# Stepwise mutation of a nanobody against a Solirubrobacter diguanylate cyclase

The target is a GGDEF-domain diguanylate cyclase from Solirubrobacter.

Target sequence, possibly a single domain: MNRRFVLPGPDVGRLLLDRLIAEGVRYGRDFALVRISVPLGTADAIAPLLSACLRDADVIVRWEADELLALLPATDRPGAERAAERLRECVDVKIAVGAAHWVGDTAYDLLARAEPKH

Starting nanobody, numbered sequentially along the chain: QVQLVESGGGLVQAGGSLRLSCAASRRDSSIKSVAWFRQAPGKEREFVAKIIDSDGATTYGDSVKGRFTISRDNAEYLVYLQMDSLKPEDTAVYYCAAFKKLSLEITPEKVDYWGQGTQVTVSS

Computed backbone of the complex, before any changes:
């Protein structure tokens, strides 16, 4: 497939995260997220590789300088841990990942629990 | 270990077409992508095309874009290289290659498994 990969920015990421939280609160739906620290200046090159290792329903966005965020709908705690490990194993680039399963958190607290681990 | 076997090579006139196949001896879920490389006499192996197993995304070397197509038959664990509009410059041994990790660079040094190669000869 020769499709051009588009990496959404933090504004899109926050909108989607807020939507997942709202759906979790209203409908009791599970979700998780993974924060991914990448080497300096490599986010745009690495993001499509990481996206290839996620499910179709998962979304990857640019989050911070040299950090990507993956949003994982319909994902419980074991699923979040498996996704983090899959991301570490999938690419030939040194990355750090942190995953968190939503347990009724605010966006701020959920993101803090997902601090990347080396 | 996984064995890769190429087939479909041969002699063809310029402007013609060939389809190469790469078969794996068994399924190996650790393989993340498959590529074709080629090596002309006296030259180093050159990247031709790659397909990522999980999403089917493809990448092509500049010299073959628009003429070659890599594809996969998931049910048969086969990868194909359709080569159209062949030129004498495409004459080479073509190698199937498999990668256990996705990488920013598509180089022979990162290949985990190589096939034996199949000769493609394009006459003027």
């Amino acid at each position: 497939m020769n499709r051009r990969f588009v990496l959404p920015g933090p504004d899109v990421g926050r909108l989607l995260l807020d939507r997942l939280i709202a759906e979790g609160v209203r409908y009791g739906r599970d979700f998780a997220l993974v924060r991914i620290s990448v080497p300096l200046g490599t986010a745009d090159a690495i993001a499509p590789l990481l996206s290839a290792c996620l499910r179709d329903a998962d979304v990857i966005v640019r989050w911070e300088a040299d950090e990507l965020l993956a949003l994982l709908p319909a994902t419980d705690r074991p699923g979040a841990e498996r996704a983090a490990e899959r991301l570490r194993e999938c690419v030939d680039v040194k990355i750090a990942v942190g995953a968190a399963h939503w347990v009724g958190d605010t966006a701020y607290d959920l993101l803090a629990r997902a601090e990347p681990k080396h | 270990q996984v064995q890769l076997v190429e087939s479909g090579g041969g002699l063809v006139q310029a402007g013609g077409s060939l389809r190469l196949s790469c078969a794996a001896s068994r399924r190996d879920s650790s393989i993340k992508s498959v590529a074709w490389f080629r090596q002309a006499p006296g030259k180093e192996r050159e990247f031709v095309a790659k397909i990522i197993d999980s999403d089917g995304a493809t990448t092509y070397g500049d010299s073959v874009k628009g003429r070659f197509t890599i594809s996969r038959d998931n049910a048969e664990y086969l990868v194909y290289l359709q080569m159209d509009s062949l030129k004498p410059e495409d004459t080479a041994v073509y190698y199937c290659a498999a990668f256990k990790k996705l990488s920013l660079e598509i180089t022979p040094e990162k290949v985990d498994y190589w096939g034996q190669g199949t000769q493609v000869t394009v006459s003027s």

All structures and binding outcomes here are computational predictions, and none has been measured.

## 1. S103R and L104F

In the binder's CDR3, S103R replaces a serine that grazes target L49 and D92, and L104F replaces a leucine packed against target A45, I46, L49 and V93. Predicted binding worsens sharply, and the starting design remains the template. No reliable pose emerges. One or both larger side chains may crowd the site.

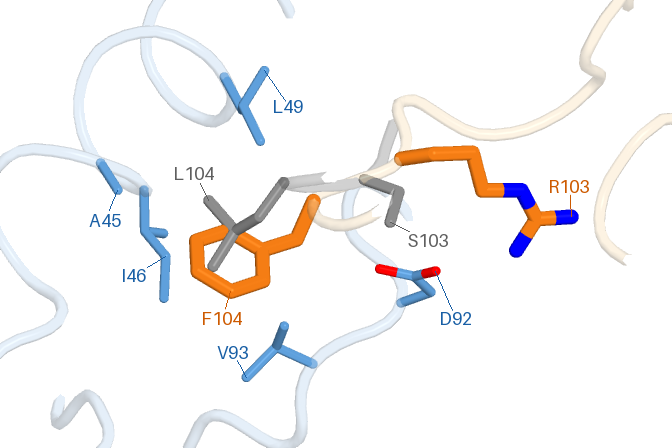
Binder mutations S103R and L104F, with old side chains in gray, new ones in orange, and target A45, I46, L49, D92 and V93 in blue. Each close-up shows one of several predicted models, with close polar atoms joined by dashes; some don't hold up in repeat predictions, and the text doesn't count them.

## 2. S54M and K101V

S54M removes a CDR2 hydroxyl that hydrogen-bonds to the target A52 backbone. K101V replaces a CDR3 lysine that bonds to the target E89 backbone and rests against V91 and D92. The binder is predicted to underperform the template. Its placement is uncertain, but neither new side chain can supply the original hydrogen bond, which may explain the loss.

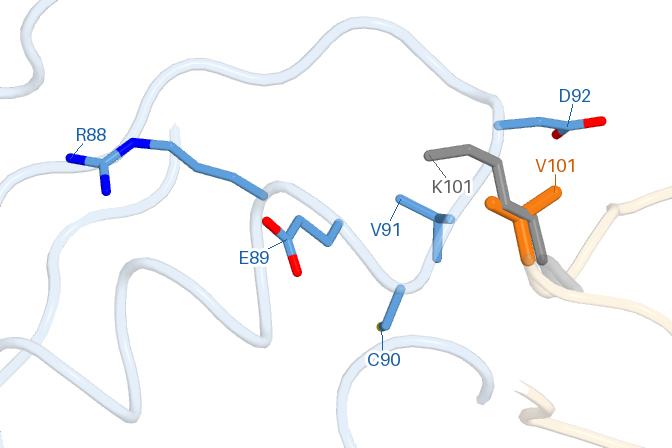
Binder mutation K101V beside target E89, V91 and D92.

## 3. G56Y and S103N

G56Y replaces a CDR2 glycine that brushes target M1, and S103N alters the serine near target L49 and D92. The variant likely ranks alongside the template, which is kept. Binder N103 lies against target D92, while Y56 finds no lasting partner, suggesting that its ring adds little to the interface.

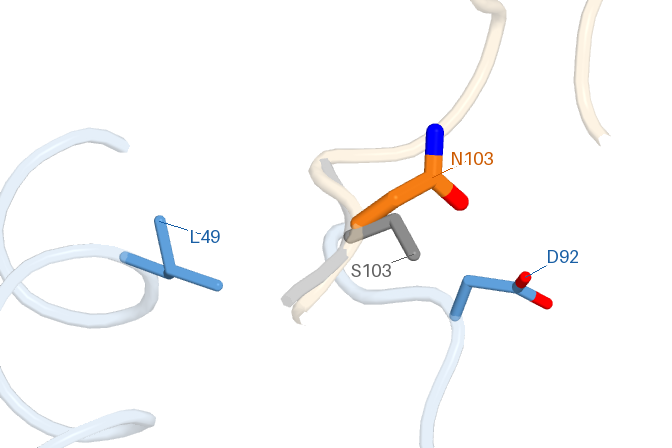
Binder mutation S103N with target L49 and D92.

## 4. L102Y and L104R

L102Y replaces a CDR3 leucine that contacts target L49 and forms backbone-to-backbone hydrogen bonds with target C90 and D92. L104R replaces the leucine on target A45, I46, L49 and V93. Modelled binding worsens, and no dependable pose is found. A charge on this nonpolar patch could be costly, as could the bulk of tyrosine.

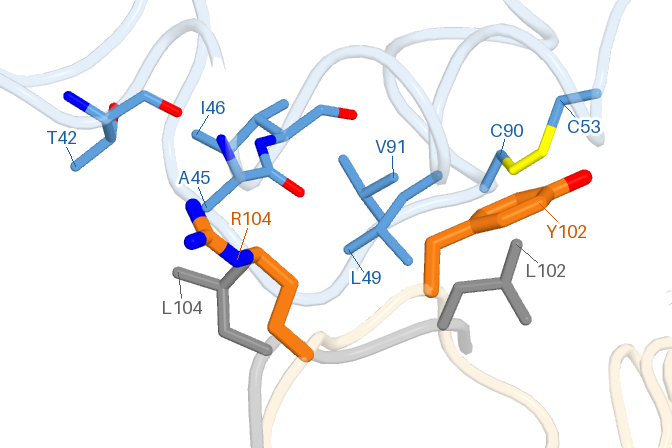
Binder mutations L102Y and L104R, laid onto the template's pose, with target A45, I46, L49 and C90.

## 5. T58S and L102G

T58S trims a CDR2 threonine in light contact with target M1 and N2, while L102G removes the side chain resting on target L49. The binder is predicted to fall far short of the template. It cannot be placed with confidence. Glycine plausibly sacrifices packing and loosens the backbone that pairs with the target, although its effect is not isolated.

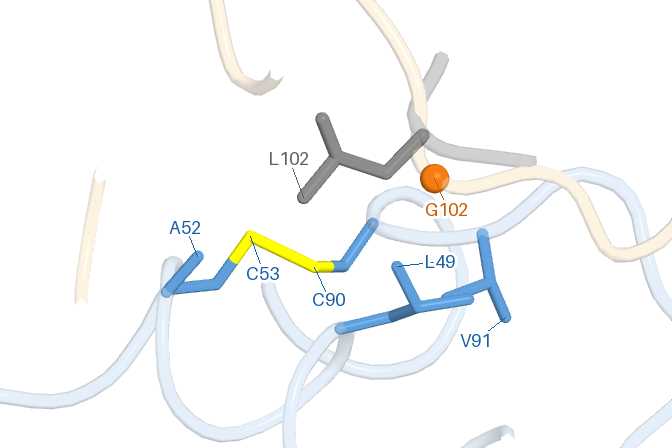
Binder mutation L102G with target L49, A52, C53 and C90.

## 6. D55N and G56D

In CDR2, D55N neutralizes an aspartate that grazes target M1 and A52, and G56D replaces the glycine near target M1. The variant likely ranks above the template, and both mutations are carried forward. Binder N55 only brushes target R3 and A52, and D56 has no persistent contact, so the contacts do not explain the gain.

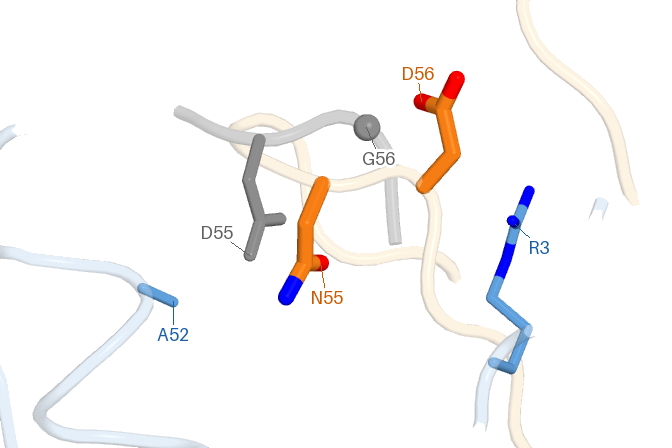
Binder mutations D55N and G56D with target R3 and A52.

## 7. D56E and T58D

D56E and T58D change two CDR2 residues that lack stable target contacts in the new template. Predicted binding holds, and the template is unchanged. Binder E56 remains unengaged and D58 just reaches target N2, consistent with both positions lying at the margin of the site.

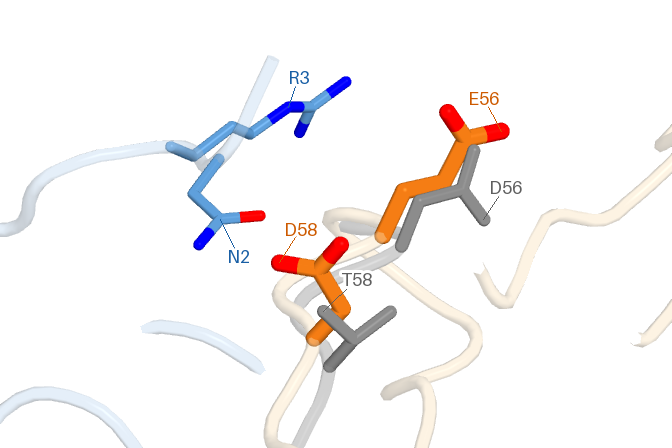
Binder mutations D56E and T58D with target N2 and R3.

## 8. D56P and L102Q

D56P puts proline at an unengaged CDR2 position, and L102Q replaces the leucine that meets target L49 and pairs with the C90 and D92 backbone. The binder is predicted to underperform the template by a wide margin. No trustworthy pose is obtained. Proline may distort CDR2, alone or compounded by a more polar residue 102.

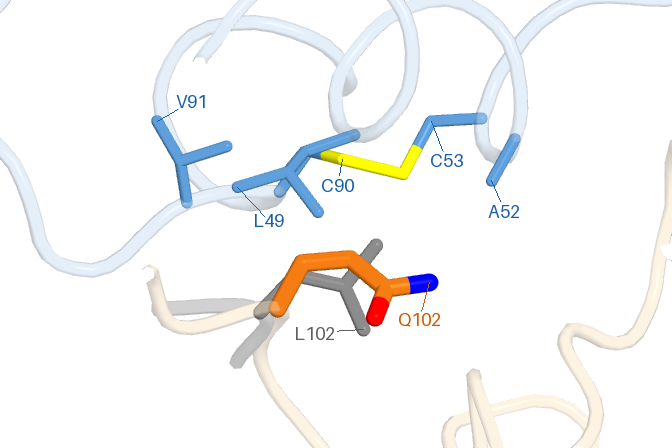
Binder mutation L102Q with target L49, A52, C53 and C90.

## 9. S54T and L102W

S54T adds a methyl group to the serine bonded to target A52, and L102W enlarges the residue on target L49. The variant likely ranks far below the template. Its pose is unresolved. Tryptophan may be too large for the site, and threonine's branch may disturb the hydrogen bond even though a hydroxyl remains.

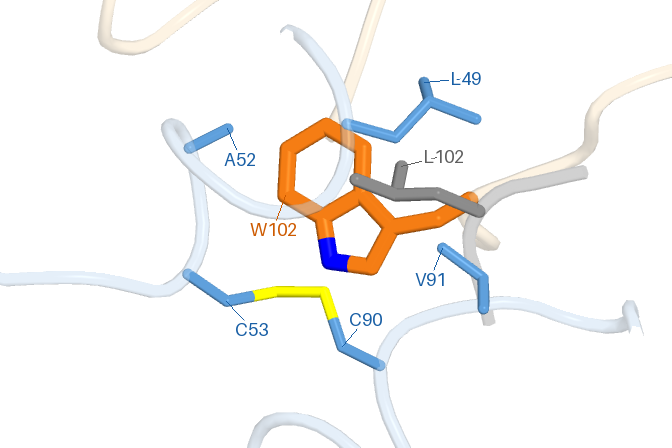
Binder mutation L102W with target L49, A52, C53 and C90.

## 10. L102Q and S103M

L102Q again replaces the leucine on target L49, now with S103M at the serine grazing target L49 and D92. Computed binding holds, and the template is retained.

Binder Q102 packs against target L49 and C90 without the earlier backbone bonds, and M103 lies on target D92. Binder S54 loses its bond to target A52, and K101 its packing on target V91 and D92. In exchange, binder I52 meets target P48 and L49, and binder N55 bonds to the P48 backbone. These contacts may compensate, and the contrast with step 8 suggests that glutamine's effect depends on the accompanying mutation.

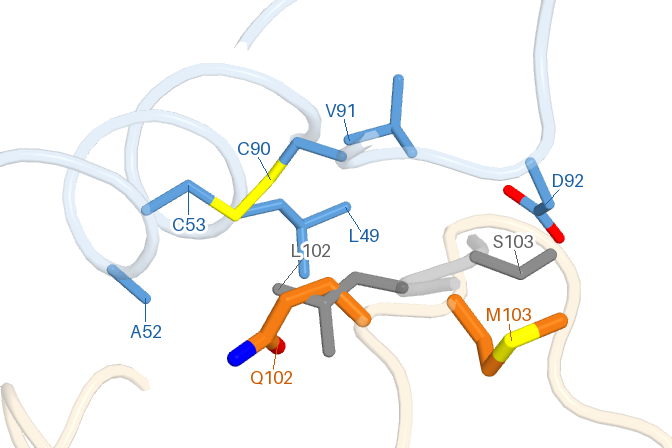
Binder mutations L102Q and S103M with target L49, C90 and D92.

## 11. S54D and D56L

S54D replaces the serine bonded to the target A52 backbone, and D56L changes a residue with no regular partner. The binder is predicted to underperform the template. Binder D54 merely grazes target A52, and L56 stays unengaged. The lost bond is a likely cause, since a charged aspartate cannot donate a hydrogen bond as serine does.

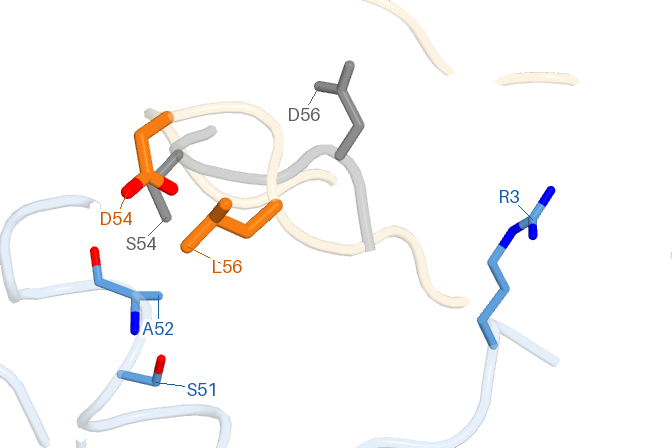
Binder mutations S54D and D56L with target R3, S51 and A52.

## 12. S54I and S103T

S54I removes the hydroxyl bonded to target A52, while S103T adds a branch near target L49 and D92. The variant likely ranks far below the template, with no reliable pose. The result fits a preference for serine at binder position 54, although S103T may contribute.

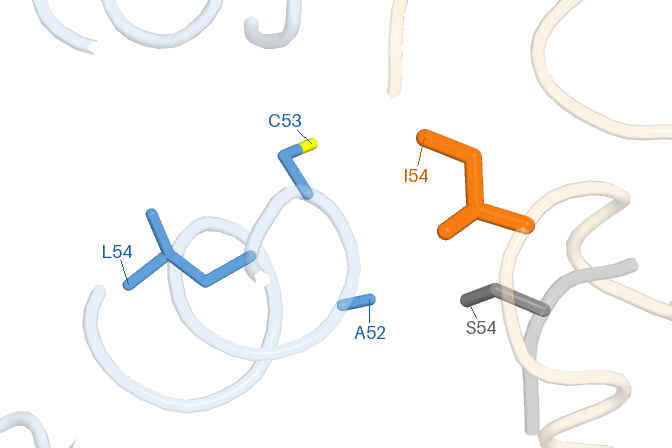
Binder mutation S54I with target A52, C53 and L54.

## 13. N55D, F99L, L104I and I106V

N55D restores aspartate near target R3 and A52, and L104I reshapes the side chain on target A45, I46, L49 and V93. F99L and I106V shrink CDR3 residues without steady target contacts. Predicted binding improves, and all four mutations enter the template.

Binder I104 packs against only target A45 and I46, binder D55 brushes target A52, and L99 and V106 remain off the interface. The contacts do not account for the gain, which might reflect a better-shaped CDR3.

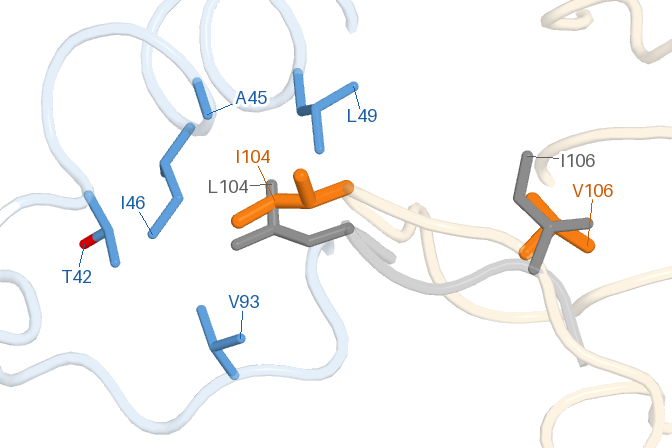
Binder mutations L104I and I106V with target A45, I46, L49 and V93.

## 14. D53S and D55N

D53S replaces a CDR2 aspartate with no lasting contact, and D55N neutralizes the one grazing target A52. The binder is predicted to outperform the template and takes its place. Binder S53 stays unengaged and N55 still only brushes target A52, so no new contact explains the result. Removing two negative charges may ease repulsion within the loop.

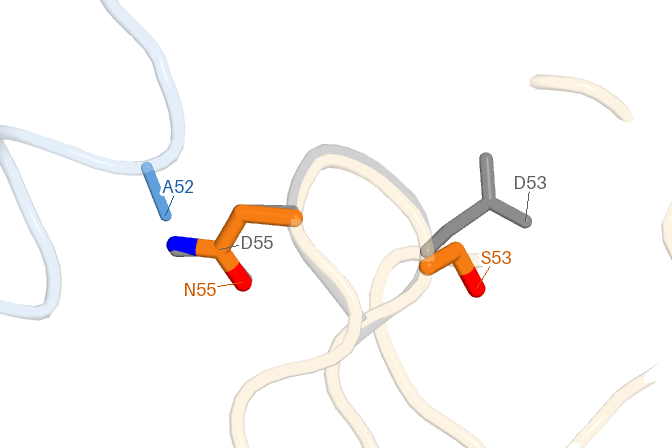
Binder mutations D53S and D55N with target A52.

## 15. L102F and K110R

L102F replaces the leucine that now packs against target L49 and C90 while pairing with the C90 and D92 backbone. K110R replaces a CDR3 lysine that rests on target D92 and forms a salt bridge with it. The variant likely ranks far below the template.

Binder R110 keeps the salt bridge. Binder F102 additionally reaches target A52 and C53 but loses both backbone bonds, and the pose shifts. The binder I52 and N55 contacts of step 10 return, while binder S54 releases target A52, and binder K101 releases target E89 and V91. The ring probably gains its packing at the expense of the hydrogen bonds.

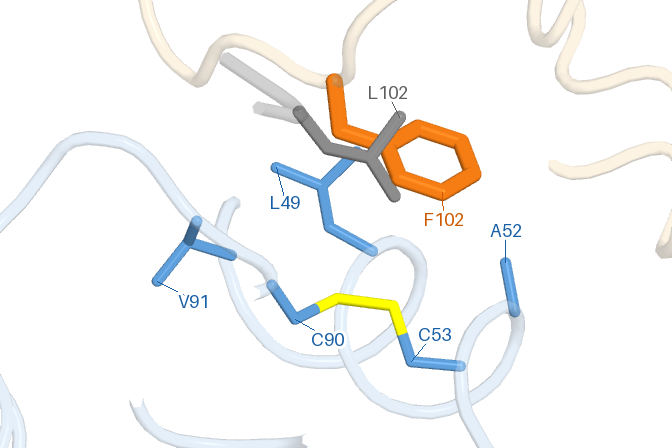
Binder mutation L102F with target L49, A52, C53 and C90.

## 16. T58I, L102F, S103N and I104V

T58I alters a residue grazing target M1, and L102F the leucine on target L49 and C90. S103N replaces a serine now hydrogen-bonded to target D92, and I104V shortens the residue on target A45 and I46. Modelled binding worsens greatly.

Binder F102, N103 and V104 all hydrogen-bond to target D92, V104 meets target I46 and V93, and I58 has no steady partner. The ring packs as in step 15 and the pose again shifts, losing the bonds to target A52, E89 and C90. This recurrence points to the shared L102F, though neither step isolates it.

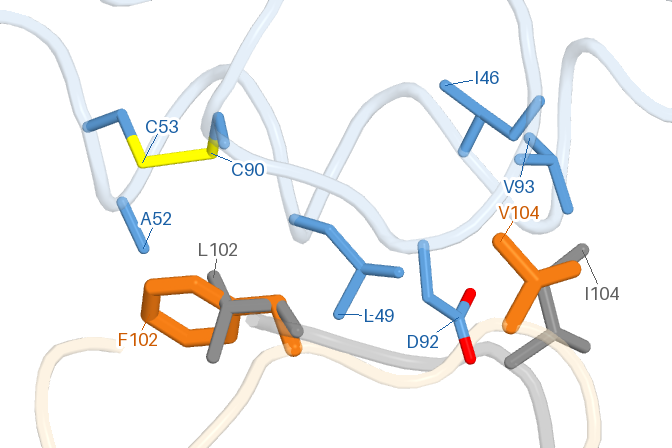
Binder mutations L102F and I104V with target I46, L49, C90, D92 and V93.

## 17. N55P, T58I, S103G and I104L

N55P and T58I change residues that brush target A52 and M1, respectively. S103G removes the hydroxyl bonded to target D92, and I104L restores leucine on target A45 and I46. The binder is predicted to underperform the template severely.

Binder P55 packs against target S51 and A52, I58 against target N2, and L104 against target T42, A45, I46 and V93. However, binder G103 makes only glancing contacts, and S54 loses its bond to target A52. The added packing apparently cannot offset two lost hydrogen bonds and altered loop flexibility.

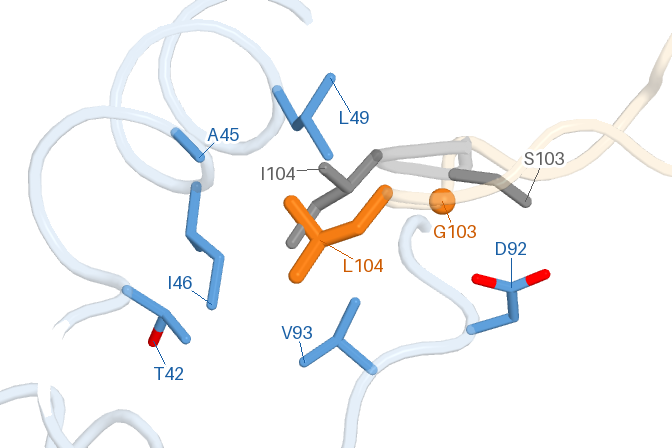
Binder mutations S103G and I104L with target T42, A45, I46, D92 and V93.

## Final design and what the predictions favor

The best design comes from step 14 and is predicted to bind far better than the start, with a confidently modelled interface. It carries D53S, D55N, G56D, F99L, L104I and I106V.

Final sequence: QVQLVESGGGLVQAGGSLRLSCAASRRDSSIKSVAWFRQAPGKEREFVAKIISSNDATTYGDSVKGRFTISRDNAEYLVYLQMDSLKPEDTAVYYCAALKKLSIEVTPEKVDYWGQGTQVTVSS

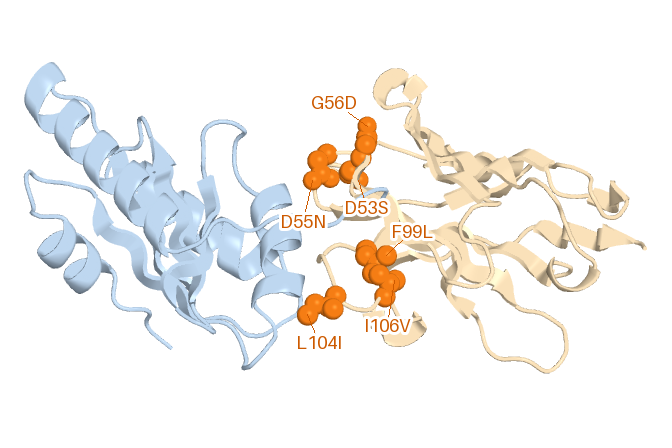
The final complex, with the target in pale blue, the binder in pale orange and side chains that differ from the start as orange spheres.

The predictions favor medium-sized aliphatic side chains on the target's nonpolar surface. Binder L102 packs against target L49 and C90 while pairing with the C90 and D92 backbone, and binder I104 covers target A45 and I46. Polar groups surround this core: binder S54 bonds to the target A52 backbone, binder K101 to the target E89 backbone, and binder S103 and K110 engage target D92 by a hydrogen bond and a salt bridge. Binder positions 56 and 103 accept several substitutions, and neutral residues at 53 and 55 are favored as a pair.

The predictions disfavor aromatic residues or glycine at binder position 102, phenylalanine or arginine at 104, valine at 101, and every tested replacement of S54, although each was assessed alongside other mutations. Above all, they favor side chains that fit the site while preserving its hydrogen bonds over larger ones that simply touch more of the target.